# Mutating a nanobody against an AtuA-like ferredoxin-fold protein

The surface covered by this nanobody ran across a helical face of the target, with a strand and loop on one side and the C-terminal stretch on the other. It was rich in acidic and amide side chains, with small nonpolar spots between them. The target was an AtuA-like ferredoxin-fold domain-containing protein from Bacillota.

Target sequence: MKVQLKDIAHGRCGDKSDTSNICIYARKPEYYAAMEQQLTADRVRRHFEGLVFGDVTRYELPQLDGFNFVMHHALDGGATRSLRLDTLGKCMEAALLRMEIELDT

Starting nanobody (VHH, 122 residues): EVQLLESGGGEVQPGGSLRLSCAASGSTISTVSMSWYRQAPGKQREWVSTITKNGRPKYAESVKGRFTISRDNAKNTLYLQMSSLRAEDTAVYYCARPRPYIDSLRRGPQYWGQGTLVTVKP

This is the structural model for those sequences.
Amino acid sequence: MKVQLKDIAHGRCGDKSDTSNICIYARKPEYYAAMEQQLTADRVRRHFEGLVFGDVTRYELPQLDGFNFVMHHALDGGATRSLRLDTLGKCMEAALLRMEIELDT
Amino acid sequence: EVQLLESGGGEVQPGGSLRLSCAASGSTISTVSMSWYRQAPGKQREWVSTITKNGRPKYAESVKGRFTISRDNAKNTLYLQMSSLRAEDTAVYYCARPRPYIDSLRRGPQYWGQGTLVTVKP
Repeated sequence: MKVQLKDIAHGRCGDKSDTSNICIYARKPEYYAAMEQQLTADRVRRHFEGLVFGDVTRYELPQLDGFNFVMHHALDGGATRSLRLDTLGKCMEAALLRMEIELDT
Repeated sequence: EVQLLESGGGEVQPGGSLRLSCAASGSTISTVSMSWYRQAPGKQREWVSTITKNGRPKYAESVKGRFTISRDNAKNTLYLQMSSLRAEDTAVYYCARPRPYIDSLRRGPQYWGQGTLVTVKP
């Protein structure tokens, strides 16, 4: 069964300088293994191809049923973009949550 | 080819204990989360427990405190120690291993074993 990530998880974003992070937490612990296998750093990087220009790193937070994706150079930080960073982070979170995940139900 | 073979099921009285094993071949289990599911007659398959690749266990609320998931990486074997068994624990128990994302697009998200039957008789 195909679901959107938003149906099995919730997200929270943050930005600091030229680094953005998106935390994704499973709504139930039974979703963690599917997210672990399918919500990879490489898949996230490809999902944001053209917007993210650096590497994506996935930190695993198994005690919180979640993951933190850190994107270096994800936003063109510094003085030229400061007023747009929090809006872009919220858009990226929403876009990530539309990613499809396959479940065995 | 990845294969999962469950064993250790049987009949037990209420309050009894069983240890289920899932022998894996064709890939290592140390690099992924491994899970137990169960299916009672006439019911949908339900999640029971997962052990993450980092060794953190997770449990369905209905089994928390009674079941213990563990893994022996050297034997490539997953375990479920079941204690304080109840009639509602009667089911076929399956172990499951997630497929890599690319493989899951065509074959579904998990490898499954054949299952082992646990019967808790009053």

Nothing was measured at the bench: every structure and every effect on binding was computed. Residues are numbered sequentially along each chain, not by an antibody scheme.

In the starting model, the binder's CDR1 sat against target Ala33 and Glu36, while CDR2 met Tyr32 and the stretch from Arg58 to Asp65. CDR3 covered target Gln37, Gln38 and Arg43, as well as Glu102 through Asp104. Each variant was made from the best design so far, the incumbent, and compared with it.

## K53G and R99Q

Binder Lys53 in CDR2 formed a salt bridge with target Glu60, close to the like charge of Arg58. Binder Arg99 in CDR3 hydrogen-bonded through its backbone to target Gln37. Taken together, K53G and R99Q appeared to strongly disfavor predicted binding.

The variant could not be placed reliably on the target. Losing the salt bridge was a plausible cause, but the two mutations were not separated.

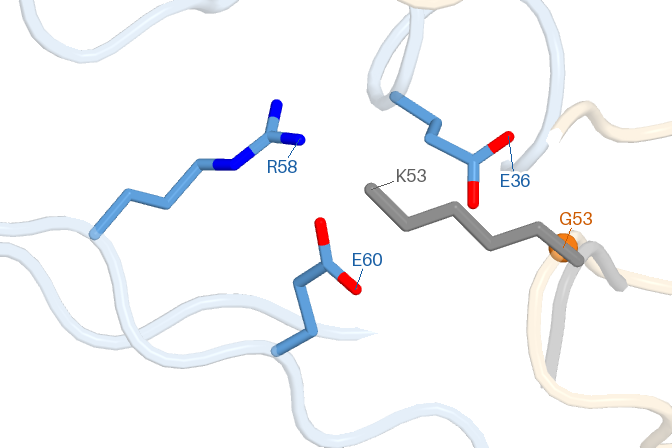
K53G overlaid on the earlier pose near target Glu36, Arg58 and Glu60, with the old side chain gray, the new residue orange and the target's residues blue. Each close-up shows one of several predicted models, with close polar atoms joined by dashes; only those that persist from model to model count as bonds in the text.

## P109S

Binder Pro109 in CDR3 rested against target Glu102, Leu103 and Asp104. Versus the incumbent, the P109S variant was predicted to be the stronger binder, and it was carried forward.

Serine hydrogen-bonded to the backbone of target Glu102 and Asp104. Binder Gln110 also gained hydrogen bonds to Asp104, and binder Arg45 reached target Thr105. Proline cannot donate a hydrogen bond, so serine probably suited this exposed backbone better.

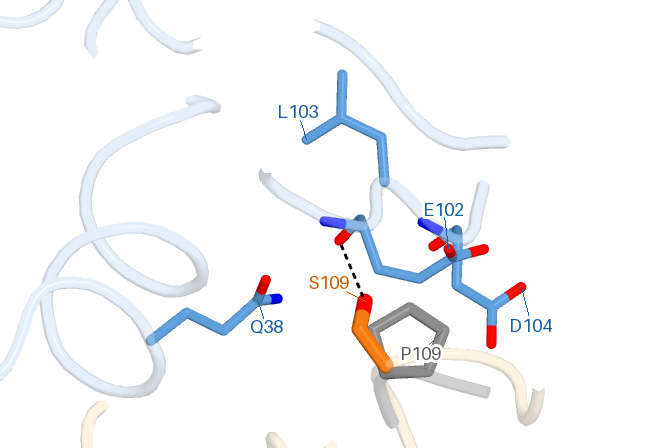
P109S beside target Gln38, Glu102, Leu103 and Asp104.

## S35E

Binder Ser35 in CDR1 only grazed target Ala33. With S35E, predicted binding stayed about where it was, and the incumbent kept its serine.

Glutamate made fuller contact with Ala33, and binder Leu105 met target Glu102. However, contacts with target Thr105 and a hydrogen bond from binder Gln110 to target Asp104 disappeared. The gains and losses may have cancelled.

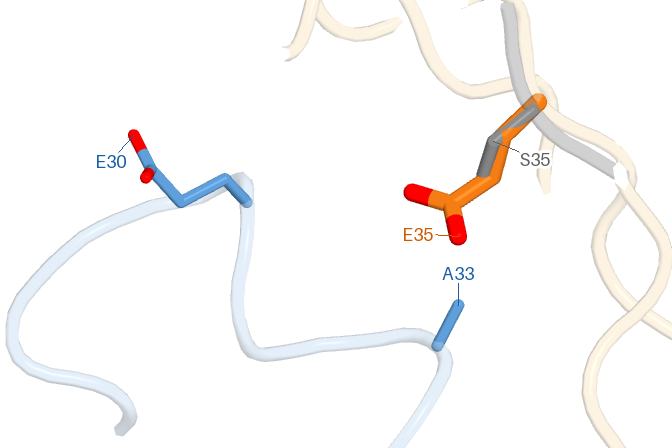
S35E beside target Glu30 and Ala33.

## S33R

Binder Ser33 in CDR1 lay against target Ala33 and hydrogen-bonded to Glu36 through both backbone and side chain. The computed outcome of S33R was a large loss of binding to the target.

No dependable arrangement of the complex emerged. Although arginine can pair with glutamate, it was probably too long for a position where the binder's backbone already touched Glu36.

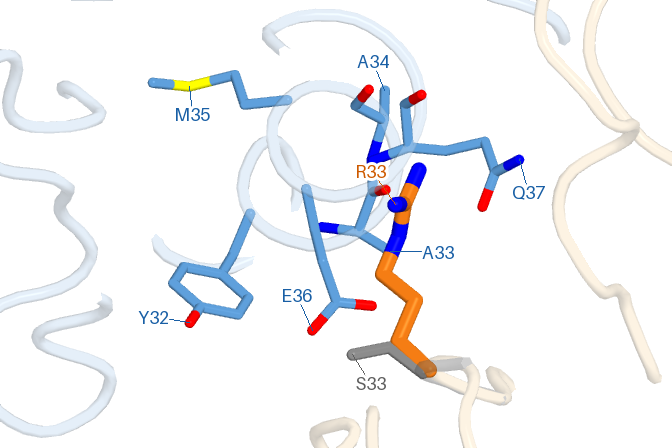
S33R overlaid on the earlier pose, with target Tyr32 through Gln37.

## Y101F

Binder Tyr101 in CDR3 leaned on target Gln38 and Arg43 and hydrogen-bonded to the arginine. Taken on its own, Y101F appeared to sharply weaken modelled binding.

Phenylalanine still touched both residues, but the hydrogen bond was gone. Since the mutation removed only the hydroxyl, the ring's polar tip seemed to matter on this polar patch.

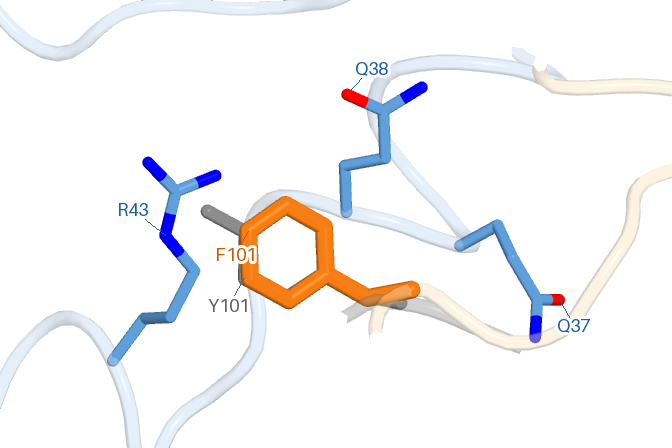
Y101F beside target Gln37, Gln38 and Arg43.

## S33V

S33V put a small, branched hydrocarbon in place of binder Ser33, which touched target Ala33 and bonded to Glu36. Against the incumbent, this variant was expected to be much the weaker binder.

Valine contacted Ala33 and Glu36 without forming hydrogen bonds, and binder Ser109 lost its packing against target Glu102. A nonpolar group likely left the Glu36 carboxylate poorly satisfied, suggesting that modest size alone was not enough.

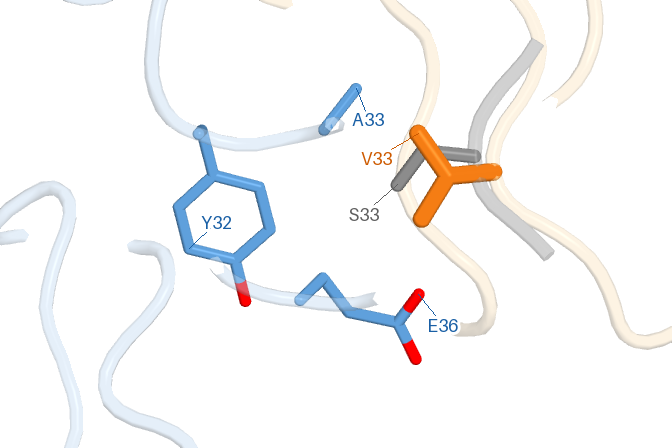
S33V beside target Tyr32, Ala33 and Glu36.

## Y101R and D103P

Both mutations fell in CDR3, where binder Tyr101 engaged target Gln38 and Arg43 and binder Asp103 had no lasting target contact. With Y101R and D103P, predicted binding went down steeply.

The model gave no trustworthy placement. Arginine might have been repelled by target Arg43, and proline might have distorted the loop, but this variant could not distinguish those effects.

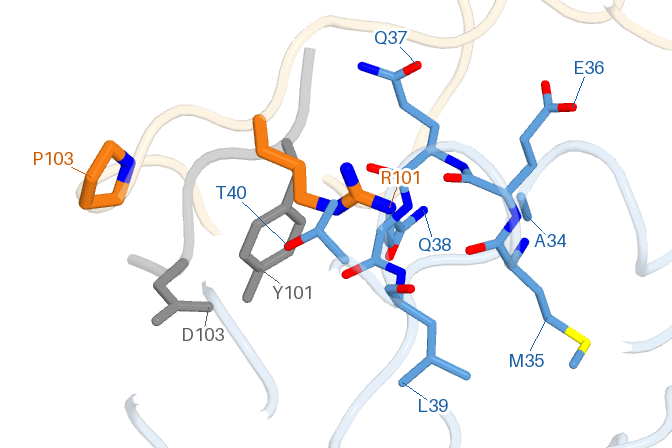
Y101R and D103P overlaid on the earlier pose, with target Ala34 through Thr40.

## Y101R

Here binder Tyr101, the partner of target Gln38 and Arg43, became arginine while binder Asp103 stayed in place. The outcome of Y101R was a large predicted loss of binding.

Again the binder's position was uncertain, so the proline had not been needed for a severe drop. Trading an aromatic ring for a positive charge next to Arg43 was probably harmful enough.

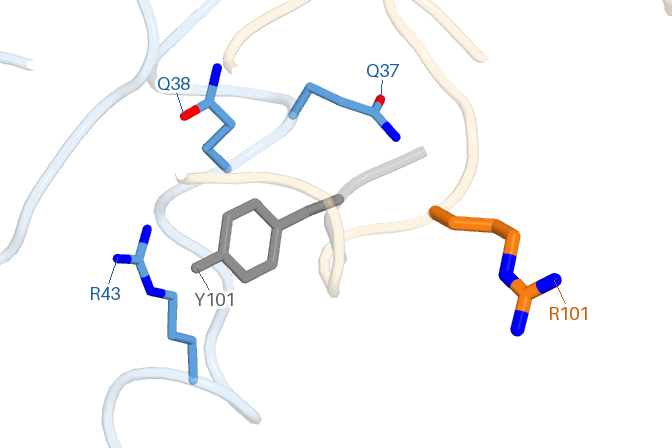
Y101R overlaid on the earlier pose near target Gln37, Gln38 and Arg43.

## I102Y

Binder Ile102 in CDR3 made no consistent contact with the target. By itself, I102Y appeared to favor predicted binding, and it joined P109S in the incumbent.

The tyrosine had no persistent target contact either, and binder Gln110 lost packing and a hydrogen bond with target Asp104. The contacts did not explain the gain, though an effect on loop shape was possible.

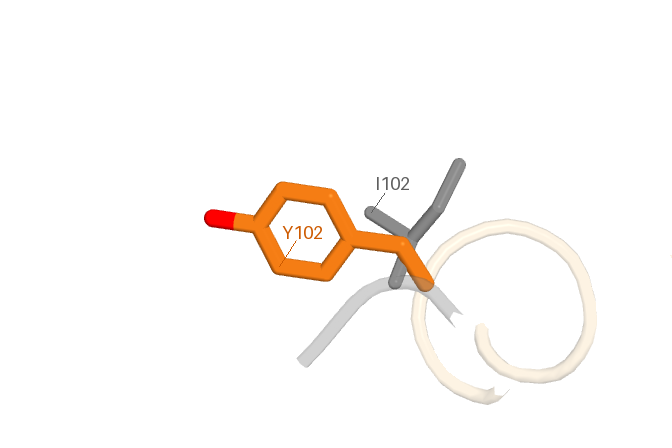
I102Y, with no target residue near enough to be drawn.

## Y101G

In the new incumbent, binder Tyr101 still lay against target Gln38 and Arg43, although without the hydrogen bond to Arg43. Compared with that design, the Y101G variant was predicted to bind far more weakly.

No convincing complex was obtained. Glycine removed the whole side chain, which presumably cost the packing and may also have loosened CDR3.

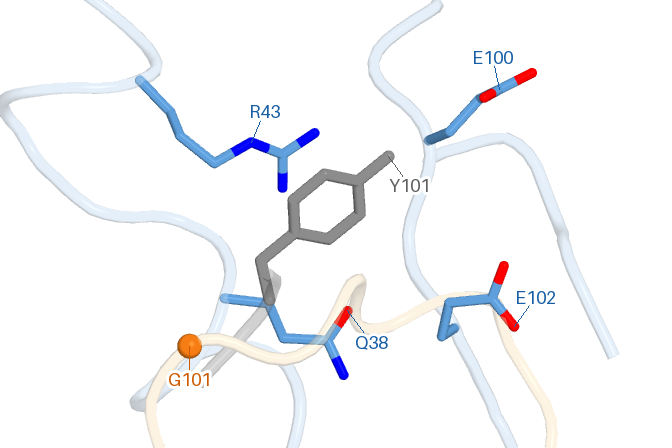
Y101G overlaid on the earlier pose near target Gln38, Arg43, Glu100 and Glu102.

## S33Y and S104R

Binder Ser33 contacted target Ala33 and Glu36, while binder Ser104 in CDR3 touched target Glu102. With S33Y and S104R, computed binding fell a long way.

The placement was too uncertain to read new contacts. Crowding by tyrosine and loss of serine's hydrogen bonds would fit the other results at binder position 33, but the share due to S104R remained unknown.

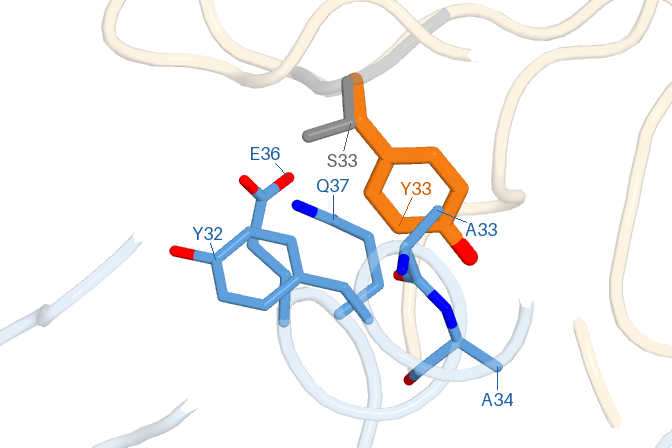
S33Y overlaid on the earlier pose near target Tyr32, Ala33, Glu36 and Gln37.

## S35K

S35K introduced a long, positive side chain where binder Ser35 just brushed target Ala33. The modelled outcome was a large loss of binding to the target.

The variant had no well-defined docking position. Glutamate had been tolerated here, so merely being larger than serine was an unlikely explanation. Lysine's charge or extra reach may have been responsible.

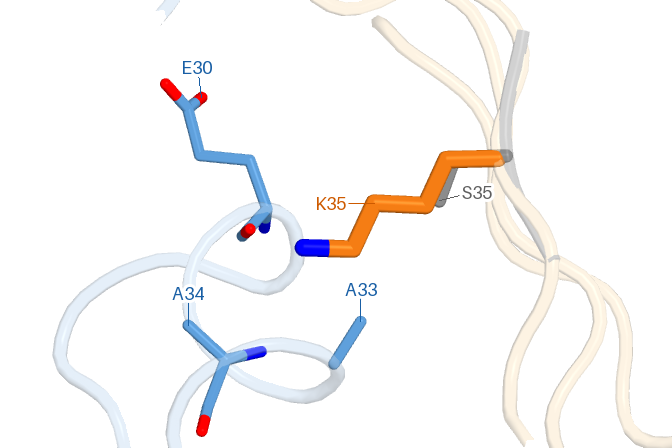
S35K overlaid on the earlier pose near target Glu30, Ala33 and Ala34.

## S109H

Binder Ser109 now sat against target Glu102 and Leu103 and hydrogen-bonded to both the backbone and side chain of Asp104. On its own, S109H appeared to strongly disfavor binding in the prediction.

Histidine still touched these residues and bonded to Asp104, but the hydrogen bond made by its own backbone was lost. The larger ring may have hindered close approach of the chains, although so small a change in contacts only partly explained the drop.

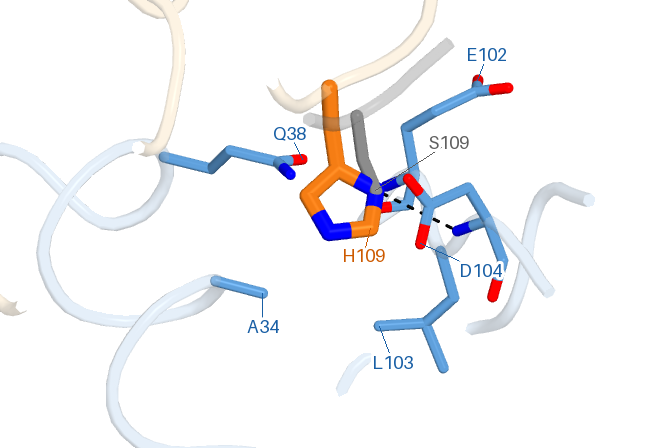
S109H beside target Gln38, Glu102, Leu103 and Asp104.

## Y101D

Y101D placed a negative charge where binder Tyr101 rested on target Gln38 and Arg43. Versus the incumbent, this variant was predicted to be a far weaker binder.

A salt bridge to Arg43 was conceivable, but no reliable complex emerged. Aspartate was probably too short to replace the ring, and nearby target Glu100 and Glu102 may have repelled it.

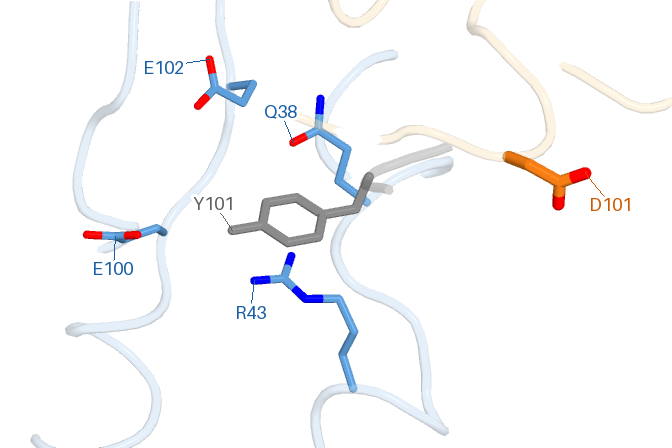
Y101D overlaid on the earlier pose near target Gln38, Arg43, Glu100 and Glu102.

## R56Y and P100G

Binder Arg56 in CDR2 lay over target Pro62 and Gln63, and binder Pro100 in CDR3 skimmed target Gln37 and Gln38. With R56Y and P100G, predicted binding went up, and both entered the incumbent.

Each new residue kept the same partners, while binder Ser109 lost its packing against target Glu102. Aromatic rings often stack well on proline, which might have favored Tyr56, and glycine might have let CDR3 relax. Neither mutation was tested alone, so neither could be credited.

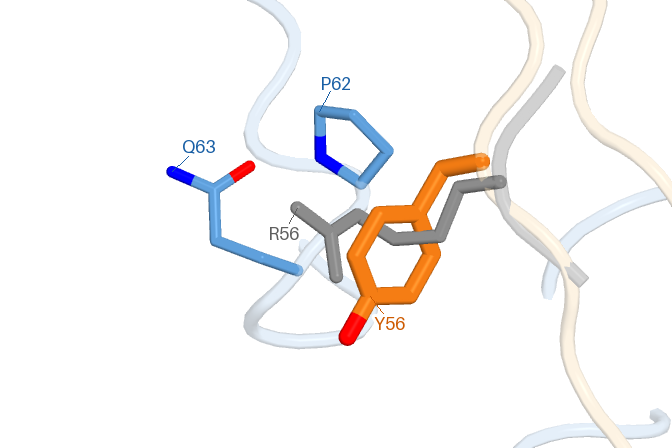
R56Y beside target Pro62 and Gln63.

## S33V on the updated incumbent

Binder Ser33 still touched target Ala33 and hydrogen-bonded to Glu36 when valine was tried in this changed background. The predicted outcome of S33V was again a large loss of binding.

This time the variant could not be positioned with confidence. The intervening mutations had apparently not relieved the dependence on serine's bonds to Glu36.

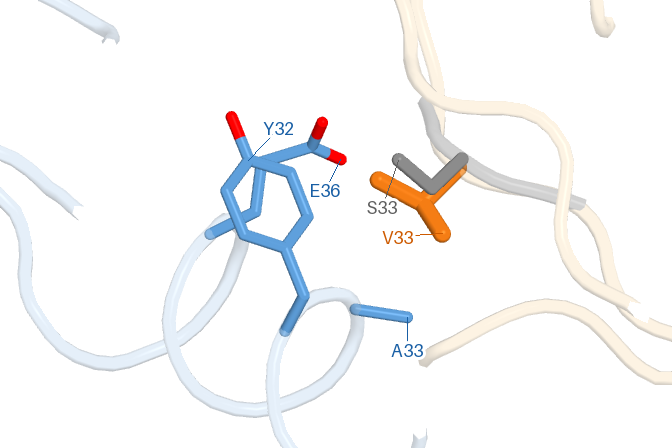
S33V overlaid on the earlier pose near target Tyr32, Ala33 and Glu36.

## S33R and S35Y

These mutations enlarged two CDR1 residues: binder Ser33, bonded to target Glu36, and binder Ser35, in faint contact with target Ala33. Taken together, S33R and S35Y appeared to heavily disfavor computed binding.

No credible binding geometry was found. S33R alone had caused a large drop in an earlier background and could have accounted for this one, leaving the effect of S35Y unresolved.

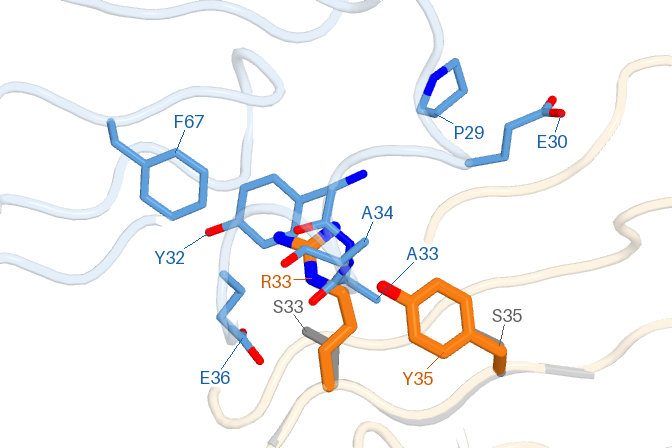
S33R and S35Y overlaid on the earlier pose near target Glu30, Tyr32, Ala33 and Glu36.

## The resulting design

The best design overall carried R56Y, P100G, I102Y and P109S. It was predicted to bind far better than the start, and its interface was modelled with confidence.

Final sequence: EVQLLESGGGEVQPGGSLRLSCAASGSTISTVSMSWYRQAPGKQREWVSTITKNGYPKYAESVKGRFTISRDNAKNTLYLQMSSLRAEDTAVYYCARPRGYYDSLRRGSQYWGQGTLVTVKP

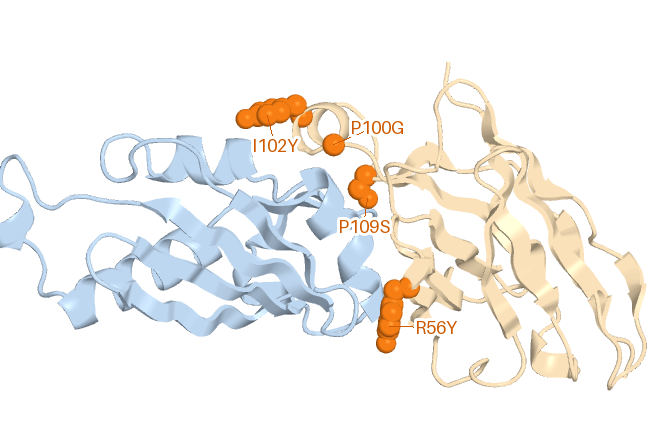
The final complex, with the target pale blue, the binder pale orange and the side chains that differ from the start as orange spheres.

## What the predictions favored

The clearest preferences were at binder positions 33, 101 and 109. At 33, the predictions favored a small hydrogen-bond donor, serine, tucked against target Ala33 and bonded to Glu36. At 109, serine outperformed both proline and histidine, probably because it could bond closely with target Asp104. At 101, they favored tyrosine, an aromatic ring with a polar tip, against target Gln38 and Arg43. Its hydrogen bond went to Arg43 at the start and to target Glu100 in the final design, so the hydroxyl's value could not be tied to one partner.

Around these positions, binder Lys53 and Lys58 formed salt bridges with target Glu60 and Asp65, respectively. Binder Trp47 covered target Pro29 and Glu30, and binder Trp112 hydrogen-bonded to target Asp104, though none of these residues was tested singly. Binder Tyr56, over target Pro62, was favored only as a pair with Gly100, and binder Tyr102 helped without any steady contact.

The predictions argued against bulky or nonpolar side chains at binder position 33, lysine at 35, histidine at 109, and removing the hydroxyl or ring at 101. Charges that looked complementary, such as arginine beside target Glu36 or aspartate beside target Arg43, did not substitute for a close fit. The favored binder had small polar side chains where the chains came closest, with aromatic rings and lysines around them.